# Interface mutations in a minibinder against a PAAR domain-containing protein

The target was a PAAR domain-containing protein from Burkholderiaceae, and the sequence used may represent a single domain of it. Its site combined strands and loops, presenting exposed backbone, arginines and several nonpolar side chains.

Target sequence: MRRFYLKVGDKSSTGGTIIGAIPSCIHHGTPLTFLGAQVVCSACGSTGRIVPKGPRWPDNMMGKEAALDGDLCACNCYPHPVMLASQSTMSQRFESHHLTDRASLATALR

Starting minibinder, 78 residues: QKKLPKLKAAGSYLSPEELVKALGINPDDIDEDDEIDYDEMFDENEVSDEYVNIYRFQLMMYLNQLKREKRLRKKLQQ

The predicted pose of the binder on its target:
């Protein structure tokens, strides 16, 4: 399974727009975003933040963690919208057994 | 087609400079407009998911730094 990195300007499933950036992490001219970045959600009129959902490899992007497609927008929409990646050239990859939440294996690889 | 050298020892990672050399990238030829497919640089059959996840991010950070340094040098030459 692959989860693609989210970027500034990427959309949520209800049309929200990511505005938070990591300026030094540029992918094809546009900064990557991060967990906790703001999302302006026009559907509910609130500003949400990206919250994690699903598996991820740890990243250190200038002290921030990557946001990936499938993460949620914690805004006033219920259910929380799903964040959607605009690109398919940079991702995190996961094997099938990794998806069973084998935390002891992940700890052993650290 | 780009290639990555086979990793020999557990826990041994290439430096960014070694990674760029192994991929056949010439740092002097890096253009700000280059659209690099970071996922396609690594063969899924030759590189584990752990190393791919580390290397593609390190590569992006390193190349972005080189582009920034080239812009700065051009300004200082004027």
């Amino acid at each position: 399974m692959r989860r693609f990195y989210l970027k500034v300007g990427d959309k949520s499933s209800t049309g929200g727009t990511i505005i938070g950036a990591i300026p030094s992490c540029i992918h094809h001219g546009t900064p990557l975003t991060f967990l906790g970045a703001q999302v302006v959600c026009s559907a509910c009129g609130s500003t949400g933040r990206i919250v994690p959902k699903g598996p991820r490899w740890p990243d250190n992007m200038m002290g921030k963690e990557a946001a990936l497609d499938g993460d949620l927008c914690a805004c006033n929409c219920y259910p929380h919208p799903v964040m959607l990646a605009s690109q398919s050239t940079m991702s995190q990859r996961f094997e099938s057994h990794h998806l069973t939440d084998r935390a002891s294996l992940a700890t052993a690889l650290r | 087609q780009k290639k990555l050298p086979k990793l020999k020892a557990a826990g041994s990672y290439l430096s960014p400079e070694e990674l760029v050399k192994a991929l056949g990238i010439n740092p002097d030829d890096i253009d700000e407009d280059d659209e690099i497919d970071y996922d396609e640089m690594f063969d899924e059959n030759e590189v584990s998911d752990e190393y791919v996840n580390i290397y593609r991010f390190q590569l992006m950070m390193y190349l972005n730094q080189l582009k920034r340094e080239k812009r700065l040098r051009k300004k200082l030459q004027q």

All structures were computed, as was each verdict on whether a mutation increased, reduced or maintained binding; nothing was measured. Each candidate was made from, and compared with, the best design so far, termed the incumbent. Residues belong to the binder unless identified as the target's.

## The middle of helix 2

F57->N was predicted to weaken binding. The mutation exchanged an aromatic ring in helix 2 for a small polar amide. Neither the starting design nor the candidate could be placed reliably on the target, so no contacts were available to explain the result.

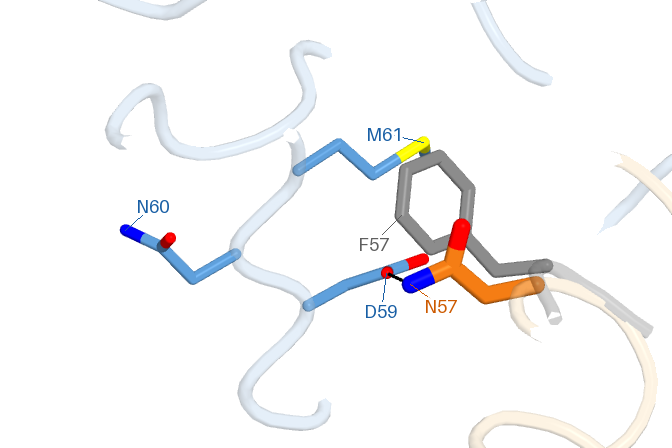
F57->N near target D59, N60 and M61, with the old binder overlaid on the new pose, the old side chain in gray, the new one in orange and target residues in blue. These views use one predicted model apiece and draw its polar contacts as dashes; the text follows the consensus of the predictions, so the two can differ.

R56->Q outperformed the starting design in silico and became the incumbent. The binder now adopted a defined pose, in which Q56 of helix 2 rested against target M90. A shorter, neutral side chain may have suited this methionine better, and removing a positive charge may have eased the approach to a site containing target R93.

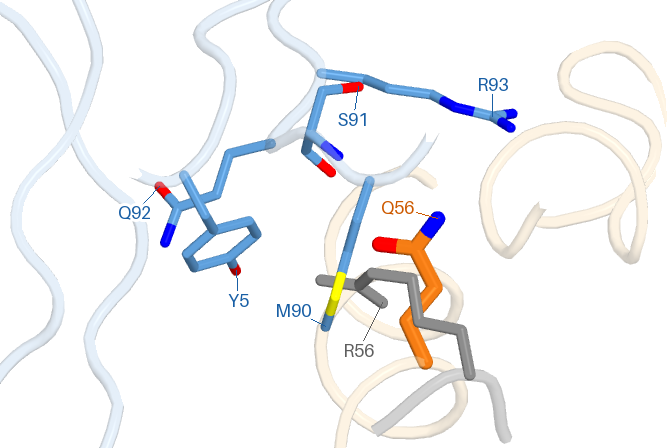
R56->Q with target Y5, M90, S91, Q92 and R93.

## The loop before helix 2

Predicted affinity was much lower with E46->G. The loop residue E46 had made no persistent contact with the target, yet the candidate lacked a reliable pose. The contacts did not explain this, although glycine could have made the loop too flexible.

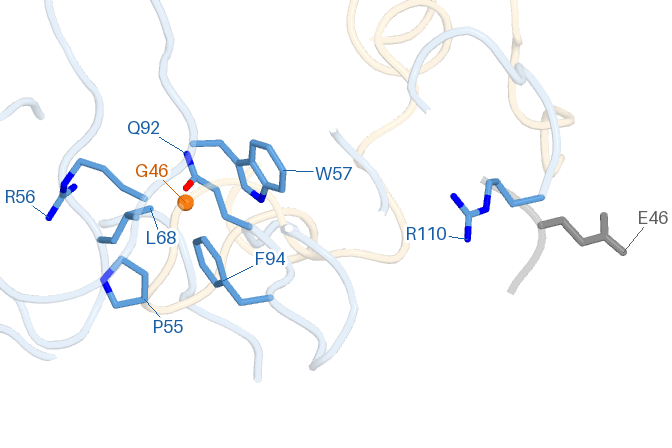
E46->G in an overlay with target P55, R56, W57, Q92 and F94.

E35->Y + E46->F + E50->D also underperformed in silico by a wide margin. In the incumbent, loop residue E35 lay against target H28 and E50 of helix 2 against target W57, while E46 had no regular partner. With two loop charges replaced by aromatic rings and residue 50 shortened, the binder's placement became uncertain. No single mutation could be held responsible.

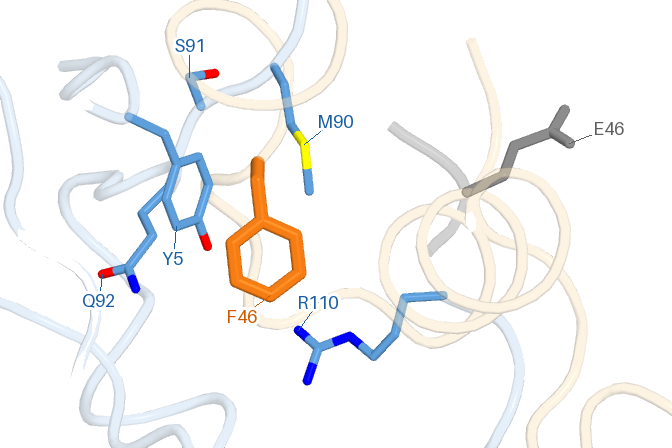
E46->F in an overlay with target Y5, M90, S91, Q92 and R110.

## Helix 2 opposite target I26

L4->W + L7->M + N64->V was predicted to diminish binding sharply. Loop residues L4 and L7 had not engaged the target consistently, whereas N64 in helix 2 had touched target I26 and hydrogen-bonded to its backbone. A valine side chain cannot form that bond, which may explain why no dependable pose remained, but the other mutations could have contributed.

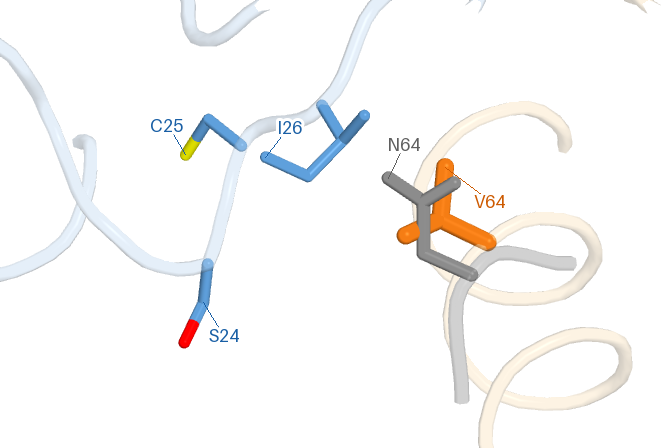
N64->V in an overlay with target S24, C25 and I26.

With N64->K alone, predicted affinity was lower. The hydrogen bond and packing at target I26 again gave way to an unresolved complex. Lysine can donate hydrogen bonds but is long and charged, so both replacements were consistent with a preference for a short amide beside this stretch of target backbone.

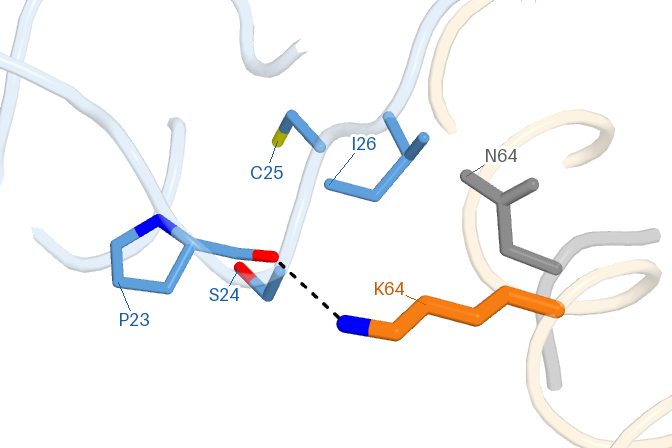
N64->K with target P23, S24, C25 and I26.

## Contacts around target W57, M90 and R93

A9->S + D49->E + R68->Y left predicted binding essentially unchanged and was not retained. D49, early in helix 2, had contacted target W57 and R93 and hydrogen-bonded to the backbone of target E95. E49 kept the packing and reached target H98 but lost the hydrogen bond, possibly an even trade. Position 9 stayed out of steady contact, and Y68 gave up only a glancing touch on target S24.

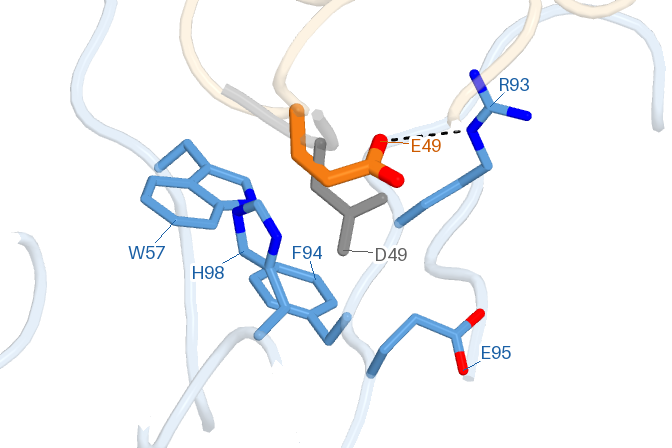
D49->E with target W57, R93, F94, E95 and H98.

D37->A + Q56->N + F57->Y was predicted to weaken binding greatly. All three original residues sat in the interface: loop residue D37 against target T89, Q56 against target M90, and F57 against target M61 and M90. The candidate had no well-defined pose. Shortening two side chains and adding a hydroxyl beside the methionines may have spoiled the fit, though these effects were not separated.

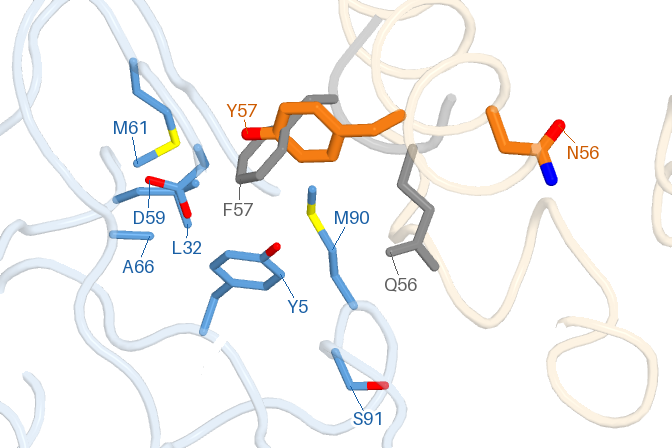
F57->Y and Q56->N in an overlay with target Y5, L32, M61 and M90.

D31->E + D49->P + V52->I was predicted to boost binding, and all three mutations were carried forward. P49 lay against target W57, R93 and H98, without the former hydrogen bond to target E95. I52 met target R93 as valine had, and loop position 31 remained without a stable partner. Elsewhere, D39 gained a salt bridge to target R93 and lost a hydrogen bond to the backbone of target M90. Proline often suits the first turn of a helix and may have steadied this one, but its contribution was not isolated.

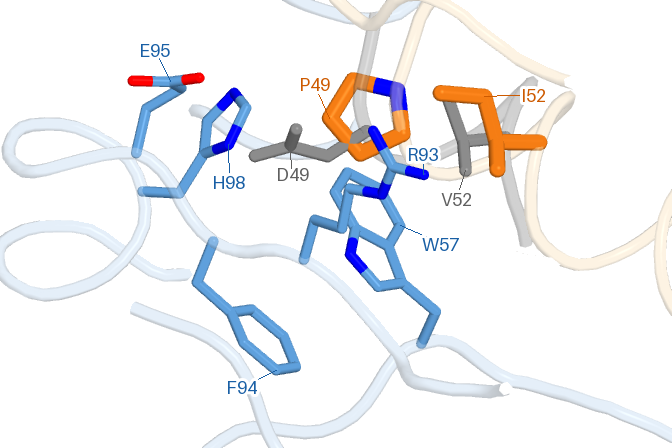
D49->P and V52->I with target W57, R93, F94, E95 and H98.

F42->K heavily underperformed the new incumbent in silico. F42, in the loop, had used its backbone to hydrogen-bond to target R93. Lysine has the same backbone groups, so that contact alone did not account for the loss of a reliable pose. The ring may have supported the loop's shape, or the added positive charge may have been repelled by the target's arginines.

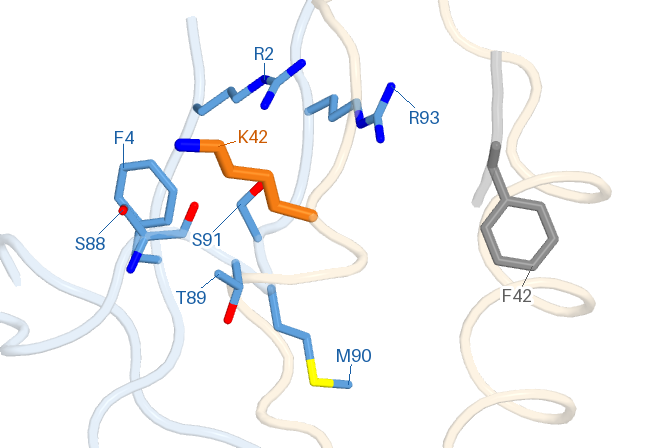
F42->K in an overlay with target R2, F4, S91 and R93.

Predicted affinity was also far lower for E35->N + Y38->S + E44->W. Of these loop residues, E35 had touched target H28, and Y38 had nestled against target H27 and M90 while pairing its backbone with that of target T89. E44 had lain along target R93, close to the like charge of target E95. The candidate could not be positioned with confidence, suggesting that any relief of that repulsion was outweighed, perhaps by removal of the Y38 ring.

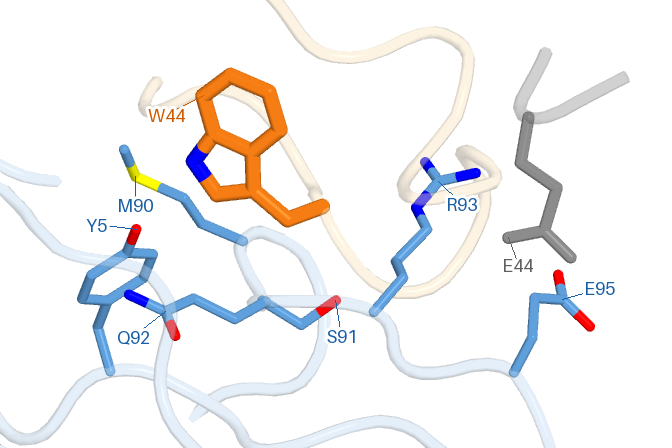
E44->W in an overlay with target Y5, Q92, R93 and E95.

E50->L + L63->F + L66->I was predicted to strengthen binding, and this candidate became the incumbent. E50 had contacted target W57 alone, whereas L50 covered both target W57 and P58. A tryptophan and a proline form a nonpolar patch that plausibly suited leucine better than a carboxylate. Positions 63 and 66 made no lasting target contact before or after, although they could have acted through the stability of helix 2.

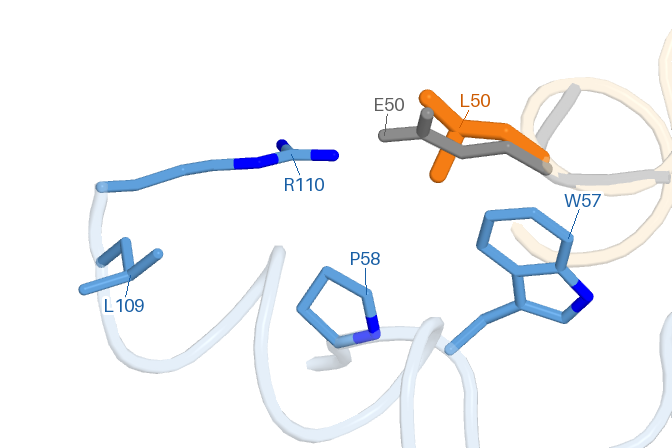
E50->L with target W57, P58, L109 and R110.

## The loop at Y38 and the contact face of helix 2

Y38->F + D43->S + I52->M substantially underperformed in silico. The mutated residues kept their contacts: F38 with target H27, M90 and T89, M52 with target R93, and S43 marginally with that same arginine. However, D39 and E44 both lost salt bridges to target R93. The penalty may therefore have arisen indirectly, from a rearrangement around the arginine that could not be traced to one mutation.

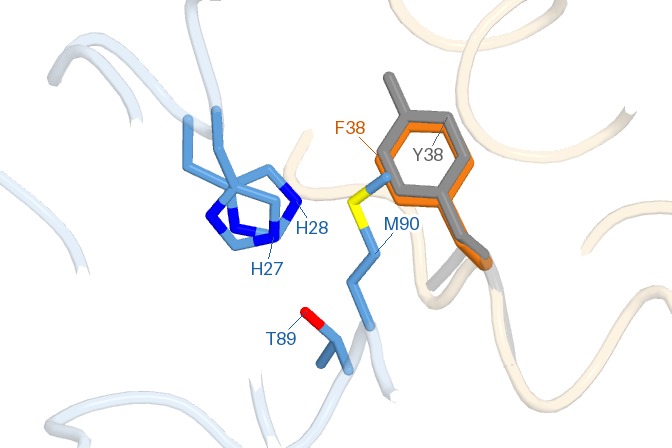
Y38->F with target H27, H28, T89 and M90.

For E35->S + Y38->L + N53->I, predicted affinity was markedly lower. N53 in helix 2 had hydrogen-bonded to target Y5 and the backbone of target P58 while touching target Q92, and isoleucine has no polar group to take over those bonds. The other mutations shortened the side chain facing target H28 and removed the ring facing target H27 and M90. Any of these changes could have left the pose undefined, as it was here.

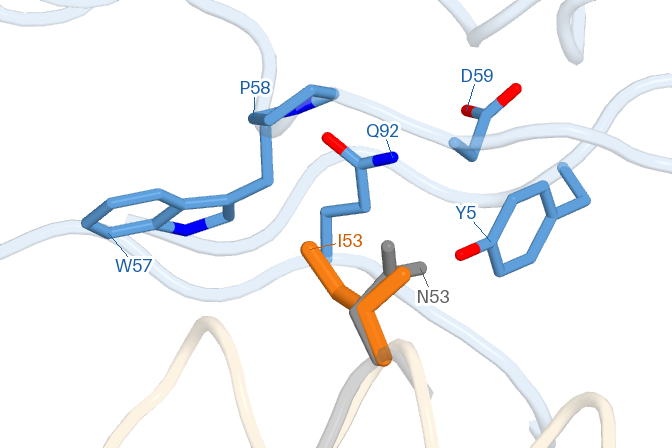
N53->I in an overlay with target Y5, W57, P58, D59 and Q92.

I52->F + F57->Y + M60->R was predicted to diminish binding severely. I52 had contacted target R93, F57 had contacted target M61, and M60 of helix 2 had sat among target C25, I26, L32 and M90. No convincing complex emerged for the candidate. A charge in that nonpolar pocket was a plausible cause, although F57->Y had also been part of an earlier unfavorable combination.

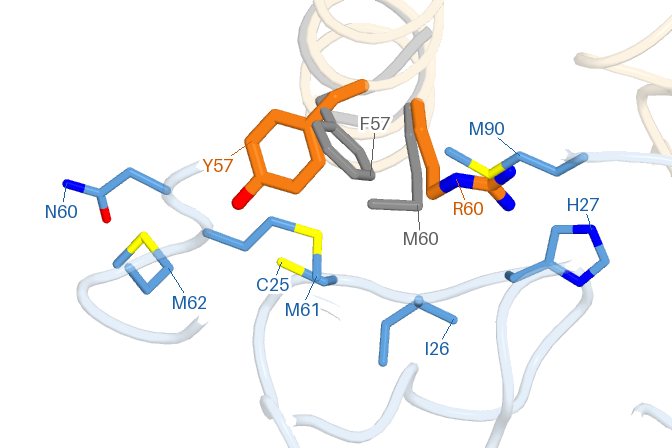
F57->Y and M60->R in an overlay with target C25, I26, H27, M61 and M90.

D37->L + P49->E + M60->I fell far short of the incumbent in silico. The mutations altered the contacts of D37 with target T89, P49 with target W57 and R93, and M60 with its pocket, and the binder no longer settled reliably. Glutamate at position 49 had been tolerated earlier, but in place of aspartate and in a different background. Branched isoleucine may also have fitted the pocket less well than flexible methionine.

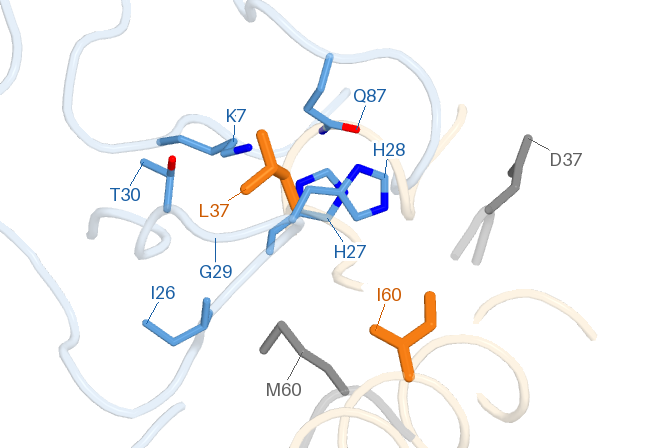
M60->I and D37->L in an overlay with target I26, H27, H28 and Q87.

## Loop positions in and outside the interface

S12->K made no appreciable difference to predicted affinity, and the incumbent was kept. Neither serine nor lysine at this loop position contacted the target consistently, which probably explains why the added charge was tolerated.

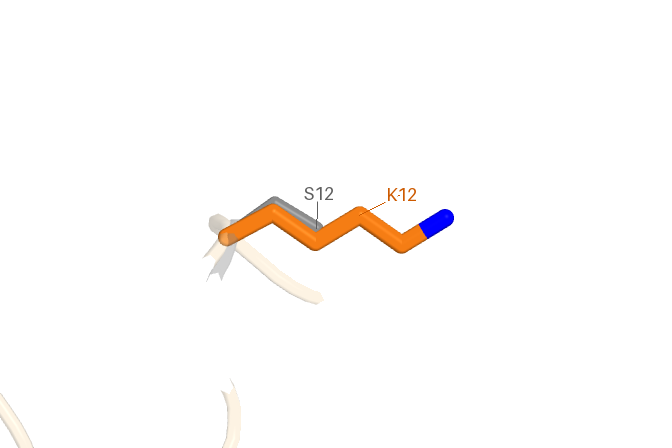
S12->K in an overlay, with no target residue close enough to be drawn.

D37->N + D39->V + M60->I was predicted to weaken binding drastically. Loop residue D39 had formed salt bridges with target R2 and R93, hydrogen-bonded to target S91, and lain along target T89, M90 and S91. Its backbone had also bonded to target T89 and R93. Valine cannot reproduce the carboxylate's interactions, a likely reason that no trustworthy pose was found. However, D37->N removed another charge beside target T89, and M60->I again altered the pocket residue, so D39 was not tested alone.

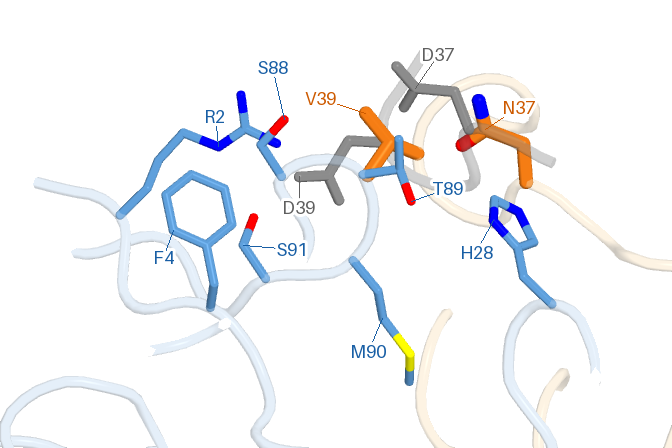
D39->V and D37->N with target R2, F4, H28, T89, M90 and S91.

## The interface as a whole

The best design carried D31->E + D49->P + E50->L + V52->I + R56->Q + L63->F + L66->I. It far outperformed the starting design in silico, and its interface was predicted with confidence.

Final sequence: QKKLPKLKAAGSYLSPEELVKALGINPDDIEEDDEIDYDEMFDENEVSPLYINIYQFQLMMYFNQIKREKRLRKKLQQ

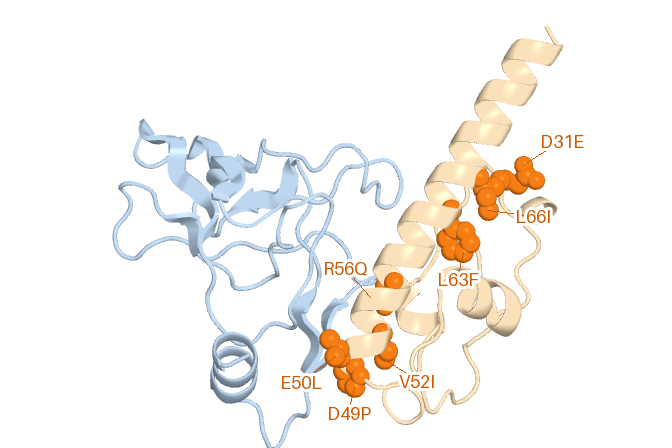
The whole final complex, with the target in pale blue, the binder in pale orange and side chains that differ from the start as orange spheres.

The predictions favored an acidic loop running along target residues T89 to R93. D39 paired with target R2 and R93, E44 added a salt bridge to target R93, and an aromatic ring at position 38 covered target H27 and M90. Backbone hydrogen bonds from I36, Y38, D39 and F42 completed this part of the interface.

On helix 2, they favored nonpolar P49, L50 and I52 against the surface formed by target W57, P58 and R93, with F57 on target M61 and M60 in the pocket of target C25, I26, L32 and M90. Neutral amides suited the positions between and beyond these: N53 at target Y5 and P58, Q56 at target M90, and N64 at the backbone of target I26. Single mutations supported the preferences for F42, E46, Q56, F57 and N64, while the others were inferred from contacts and combined mutations.

The predictions argued against positive charge at positions 42, 56 and 64, and less certainly at 60. They also disfavored glycine at 46, asparagine in place of the ring at 57, and combinations, even mild-looking ones, that cost the loop its salt bridges to target R93.